Researcher: A phenylalanine sits on a strand of our target, angio-associated migratory cell protein from flowering plants, facing a nanobody's CDR3. These are the sequences, numbered sequentially rather than by an antibody scheme.

Target, possibly a single domain: MNVMFQIYGAGLSPWAATGGMDQKLIVWDLQHSLPRCTCEHKEGVACLSWLGSSKYVATGCVDGKVRVWDSLSGDCVRIYSGHSDAIQSLAVSANGDFLVSVSIDGTARVFEIAEFQ

Starting nanobody: DVQLVESGGGLVQPGGSLRLSCAASGRVDSSFSFGWFRQAPGKAREFVVAIAPNGMLLDAVSLEGRFTISRDNAKNTVYLQINSLRPEDTAVYYCASVRGPLGVDSVQGLGYDYWGQGTLVTVSS

Predicted structure:
Amino acid sequence: MNVMFQIYGAGLSPWAATGGMDQKLIVWDLQHSLPRCTCEHKEGVACLSWLGSSKYVATGCVDGKVRVWDSLSGDCVRIYSGHSDAIQSLAVSANGDFLVSVSIDGTARVFEIAEFQ
Amino acid sequence: DVQLVESGGGLVQPGGSLRLSCAASGRVDSSFSFGWFRQAPGKAREFVVAIAPNGMLLDAVSLEGRFTISRDNAKNTVYLQINSLRPEDTAVYYCASVRGPLGVDSVQGLGYDYWGQGTLVTVSS
């Protein structure tokens, strides 16, 4: 289960995203101790990353897909296929323009994510 | 110290293929990562593909799998195979390297200690 702290915009409360083998991504408002939304997956969530300071969260799943979720609505807005095995890790480049996924299949894939900024 | 020299660029027709080479010399071994970047006229340099010491491949999804990196540790050479060439692939292609693994910021061109001079690929009808 991964927990990420993200400040959404200047002056906003800290938010966290959690996910795991329960197949759920949960976005939390940590200042008010409340869940904001629950995002249902069909497979276990192996890793996650906020996309910079945006409202979007990427999840890496055991099915080898990378999904992007709108943390305000709970909607899945993008699915990236291409890995043939579970996602091990996700990271966002320092300039916020790239998301990198690492898979058990021995590859890493680089996605342009500037549209989610 | 490490020096990188790219070669194999030239004029090709759309739909064609080309293989670029990056010969590394000096204190270089199998623990080095290699990346390919390209810069089209008037545009920022962009990431193409990379290979880490453990053989992990990093590829740019926007390039649709048309670019394949490989390495020959016995010759200290990395290759870039470019298939299904398009006019927008016209660019100077640069080889870069660093000892050790790649971080996520390597896709921005950060963290590389060594750069080649580039080799020009021109795709025209």

Modeller: That is target F98, beside the S93, A94 and N95 loop. Nearby, the nanobody's CDR2 pairs backbone to backbone with the target strand carrying A108 and V110. All structures and binding changes here come from computational prediction, not measurement.

Researcher: The first step is D105V in CDR3. The aspartate rests against target A94 and hydrogen-bonds to its backbone.

Modeller: It is predicted to be severely damaging. No reliable pose emerges, possibly because valine's side chain cannot make that bond. The starting design remains the running best.

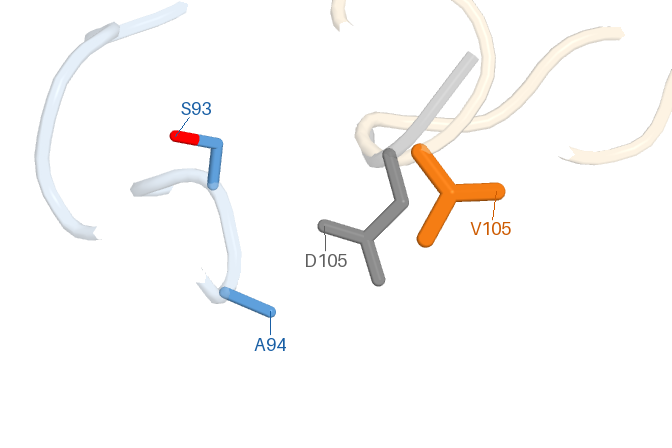
D105V near target S93 and A94, with the old side chain gray, the new one orange and target residues blue. Here and below, any dashes link polar atoms that lie close in one sampled model; the text counts only contacts that most of the models share.

Researcher: What about D59E in CDR2? This aspartate forms a salt bridge with target R109, while its backbone bonds to target A108 and V110.

Modeller: The mutation is predicted to weaken binding greatly, leaving the placement uncertain. Keeping the charge is not enough, and the contacts don't explain why one extra carbon costs so much.

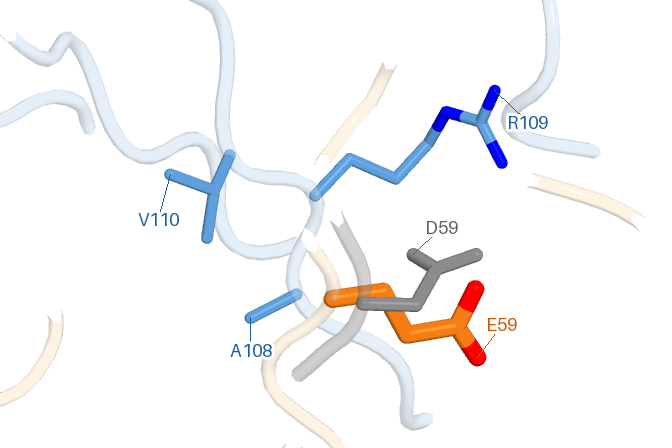
D59E laid onto the earlier pose, near target A108, R109 and V110.

Researcher: And Q108I in CDR3? The glutamine lies against target S93, N95 and F98, hydrogen-bonding to S93 and the backbone of A94 and N95.

Modeller: That is predicted to be advantageous, and it joins the running best. Isoleucine touches the same three residues without the hydrogen bonds, though binder V104 loses target S93. A hydrophobic side chain probably suits the F98 ring better.

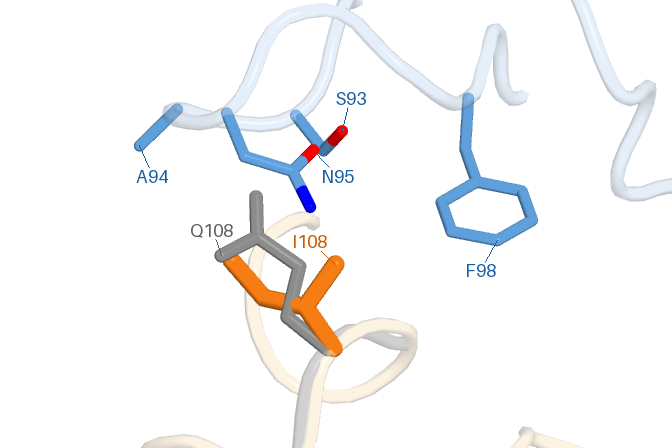
Q108I beside target S93, A94, N95 and F98.

Researcher: How does D105Y fare, replacing the aspartate bonded to target A94?

Modeller: It is predicted to be highly damaging, with no dependable pose. Tyrosine can hydrogen-bond, but its hydroxyl presumably lies too far out to substitute.

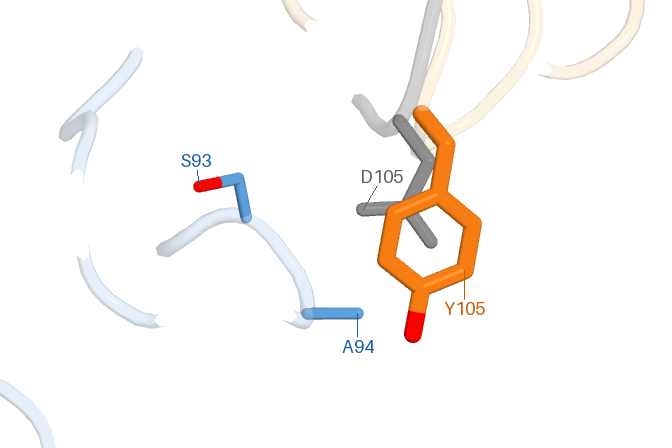
D105Y laid onto the earlier pose, near target S93 and A94.

Researcher: Then D105A, putting a small side chain against target A94?

Modeller: This too is predicted to weaken binding sharply, and the complex is uncertain. Alanine should hardly crowd anything, which points to the missing carboxylate rather than bulk.

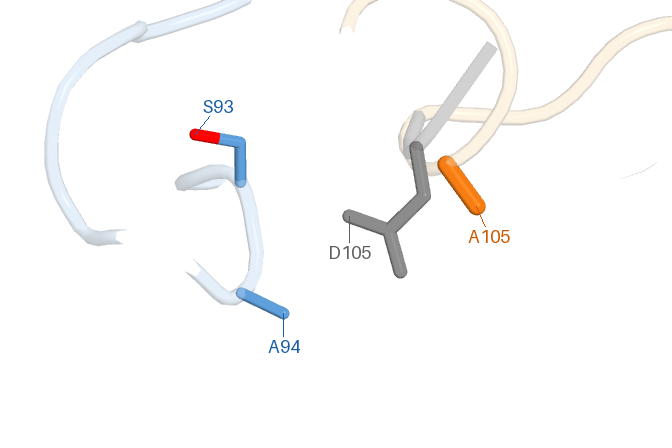
D105A near target S93 and A94.

Researcher: What of L57I in CDR2, where leucine bonds backbone to backbone with target A108?

Modeller: It is predicted to be tolerated, with essentially no change, so leucine stays. Isoleucine keeps the bond, as expected for a contact made by the main chain.

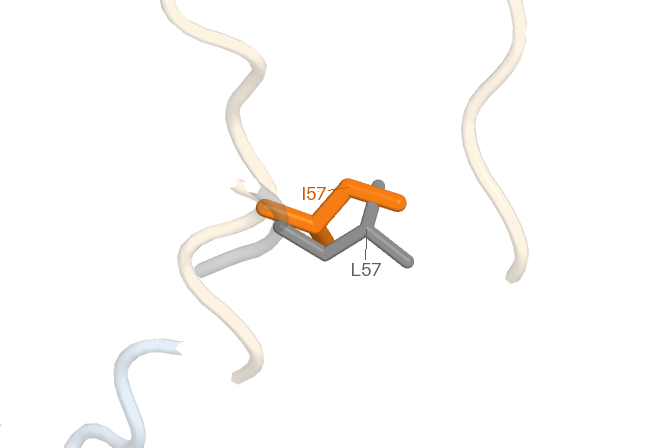
L57I, with no target residue close enough to be drawn.

Researcher: Next is V107F in CDR3. In the running best, valine nestles against target F98, V100 and V110.

Modeller: Binding is predicted to weaken drastically, and no trustworthy pose remains. The patch is hydrophobic, but a ring is probably too large for the space.

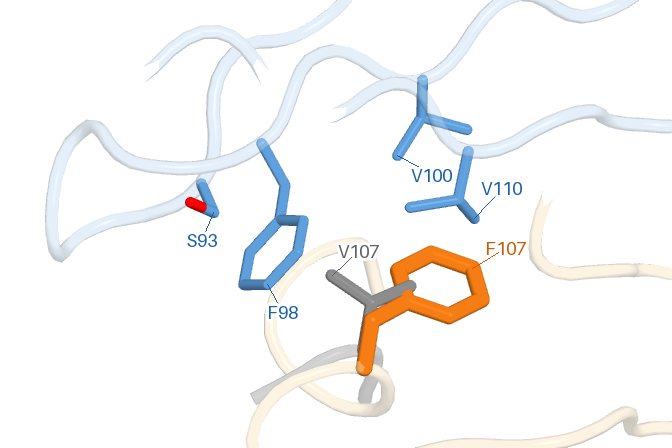
V107F among target S93, F98, V100 and V110.

Researcher: And I108D, where isoleucine touches target S93, N95 and F98?

Modeller: That is predicted to be damaging. Aspartate hydrogen-bonds to target S93 and N95 and the backbone of A94 and N95, but loses F98. Those bonds apparently fail to repay the lost hydrophobic contact, so isoleucine stays.

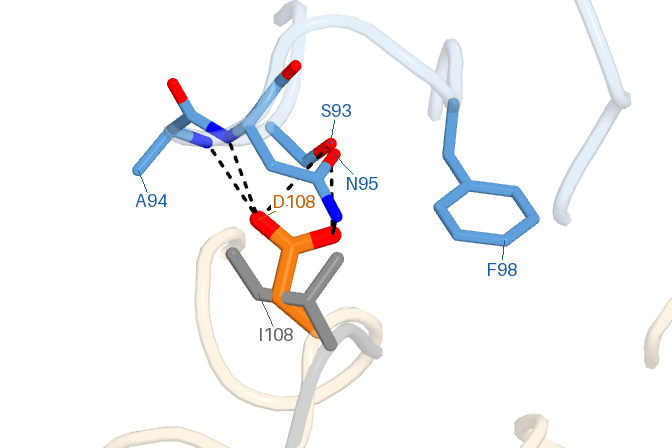
I108D beside target S93, A94, N95 and F98.

Researcher: What does V104M do? This CDR3 valine sits on target A91 and V100.

Modeller: It is predicted to weaken binding and is not kept. Methionine adds target V92 and S93, but binder M56 loses target V102. The longer side chain may nudge the nanobody out of register.

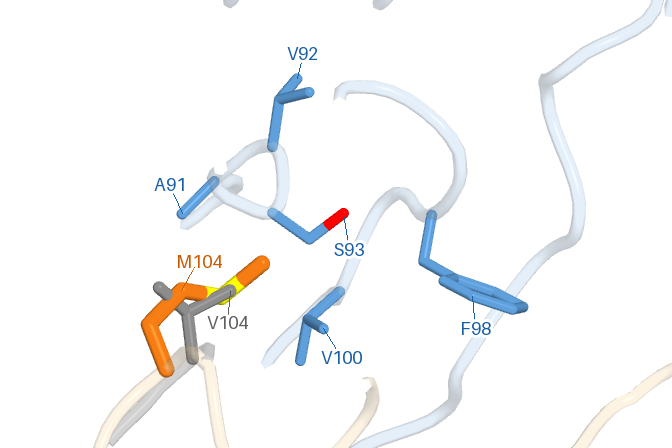
V104M among target A91, V92, S93, F98 and V100.

Researcher: How about D105F, again replacing the aspartate at target A94?

Modeller: It is predicted to be very damaging, with no credible placement. As with the other replacements, losing the bond to the target's backbone is the likely cause.

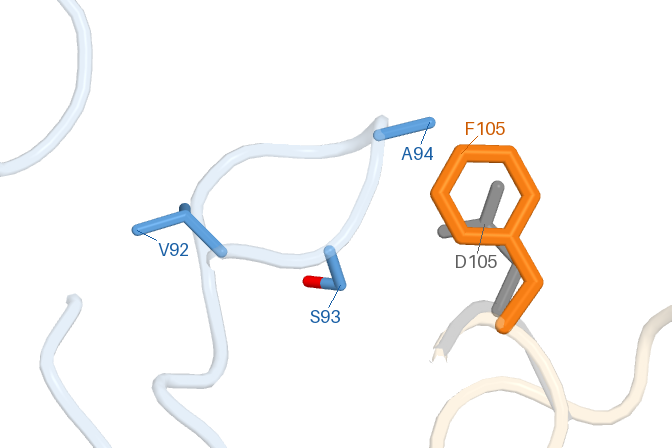
D105F laid onto the earlier pose, near target V92, S93 and A94.

Researcher: And V107L, in place of the valine on target F98, V100 and V110?

Modeller: Even this modest enlargement is predicted to weaken binding severely. The pose is unresolved, which suggests a tight space that suits valine's compact shape.

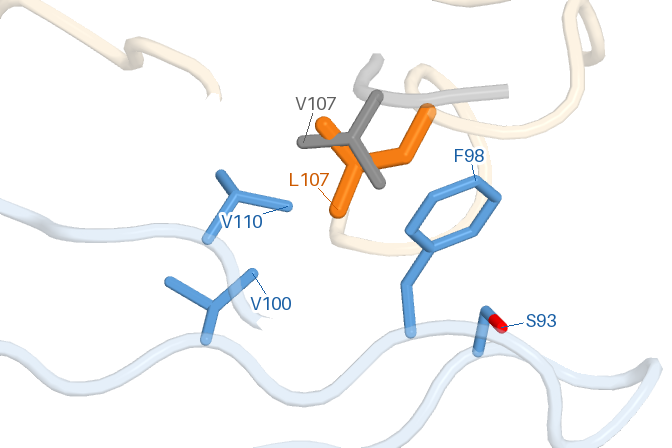
V107L among target S93, F98, V100 and V110.

Researcher: What about I108L, swapping the isoleucine on target S93, N95 and F98 for its isomer?

Modeller: The swap is predicted to be tolerated, about level with the running best, which keeps isoleucine. Leucine holds all three contacts, although binder V107 loses target V100. Hydrophobic character seems to matter more here than branching.

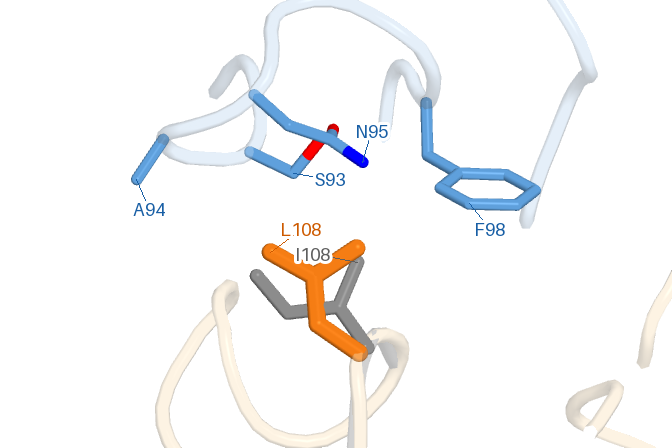
I108L beside target S93, A94, N95 and F98.

Researcher: Then D59L, replacing the aspartate that pairs with target R109 and bonds through its backbone to target A108 and V110?

Modeller: It is predicted to strengthen binding and enters the running best alongside Q108I. The salt bridge goes, the backbone bonds remain, and leucine settles against target T107. Binder V104 also gains target V92. Together with the glutamate result, this suggests that side-chain fit counts for more than charge here.

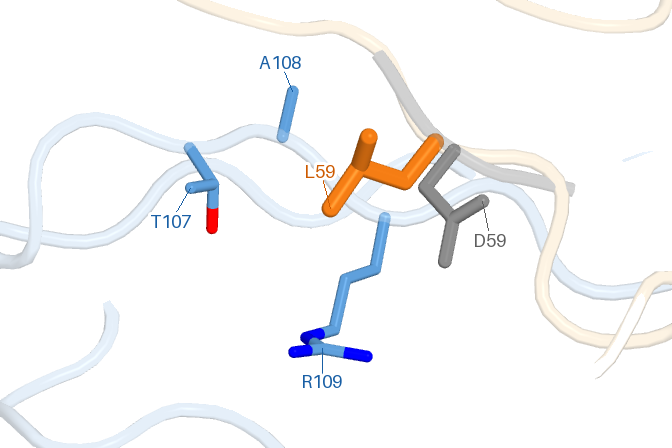
D59L near target T107, A108 and R109.

Researcher: How does V107M fare, where valine still contacts target F98, V100 and V110?

Modeller: It is predicted to be damaging, so valine stays. Methionine keeps those contacts and binder L58 gains target V110, but binder M56, V104 and I108 lose target V102, V92 and S93, respectively. A flexible chain may squeeze in at its neighbours' expense.

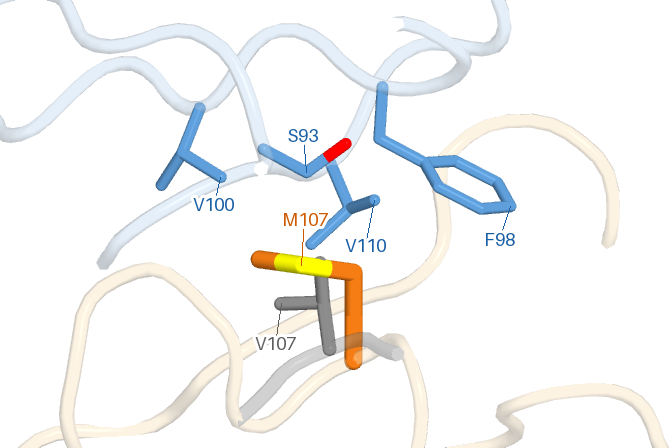
V107M among target S93, F98, V100 and V110.

Researcher: And L58V in CDR2, where leucine leans on target A108?

Modeller: This mutation is predicted to be advantageous and is carried forward. Valine still touches target A108, while binder V104 loses target V92, so the contacts don't explain the gain. Valine's preference for strand conformations might help the backbone pairing.

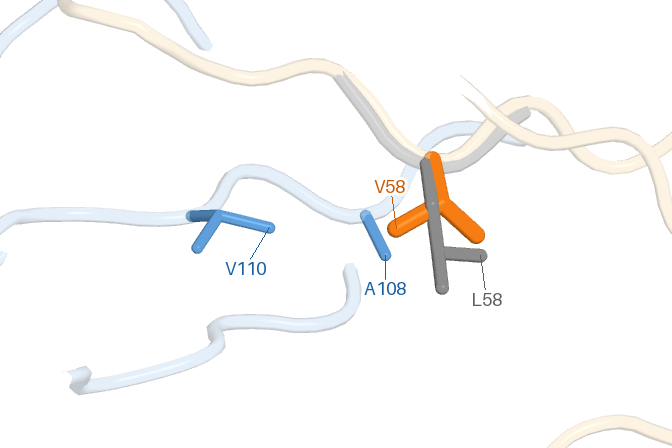
L58V near target A108 and V110.

Researcher: What does D105V do in this background, with the aspartate still bonded to target A94?

Modeller: It is predicted to weaken binding, though less steeply than before, and is dropped. Valine makes no lasting target contact, and binder I108 loses target S93. The improved interface may cushion the missing bond.

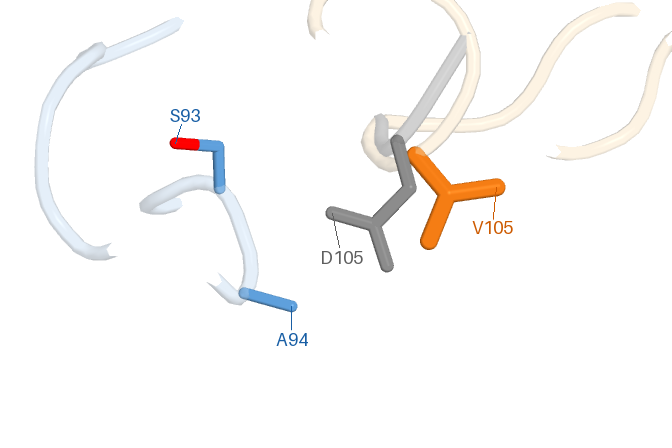
D105V near target S93 and A94.

Researcher: Which design comes out best overall?

Modeller: The one carrying L58V, D59L and Q108I. It has a confidently modelled interface and is predicted to bind far more strongly than the start.

Its sequence: DVQLVESGGGLVQPGGSLRLSCAASGRVDSSFSFGWFRQAPGKAREFVVAIAPNGMLVLAVSLEGRFTISRDNAKNTVYLQINSLRPEDTAVYYCASVRGPLGVDSVIGLGYDYWGQGTLVTVSS

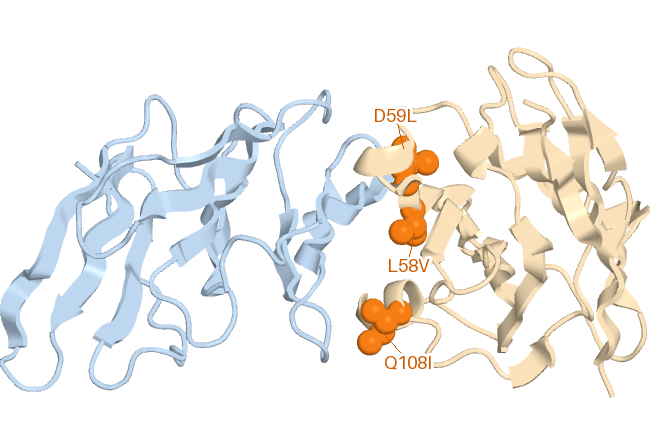
The final complex, with the target pale blue, the binder pale orange and side chains differing from the start as orange spheres.

Researcher: So what does this target want from a binder?

Modeller: The predictions favor backbone pairing from binder positions 57, 59 and 61 to the target stretch from G106 to V110, with valine at 58 and leucine at 59 rather than an acid. Binder F47 and V61 cover target V110 and S62 bonds to target E112, but those positions are untested.

In CDR3, they favor compact valines at 104 and 107 on the hydrophobic patch around target V100, isoleucine or leucine at 108 against target F98, and aspartate at 105 for the backbone of target A94. The changes they disfavor are larger side chains at 104 or 107, glutamate at 59, aspartate at 108, and giving up the aspartate at 105.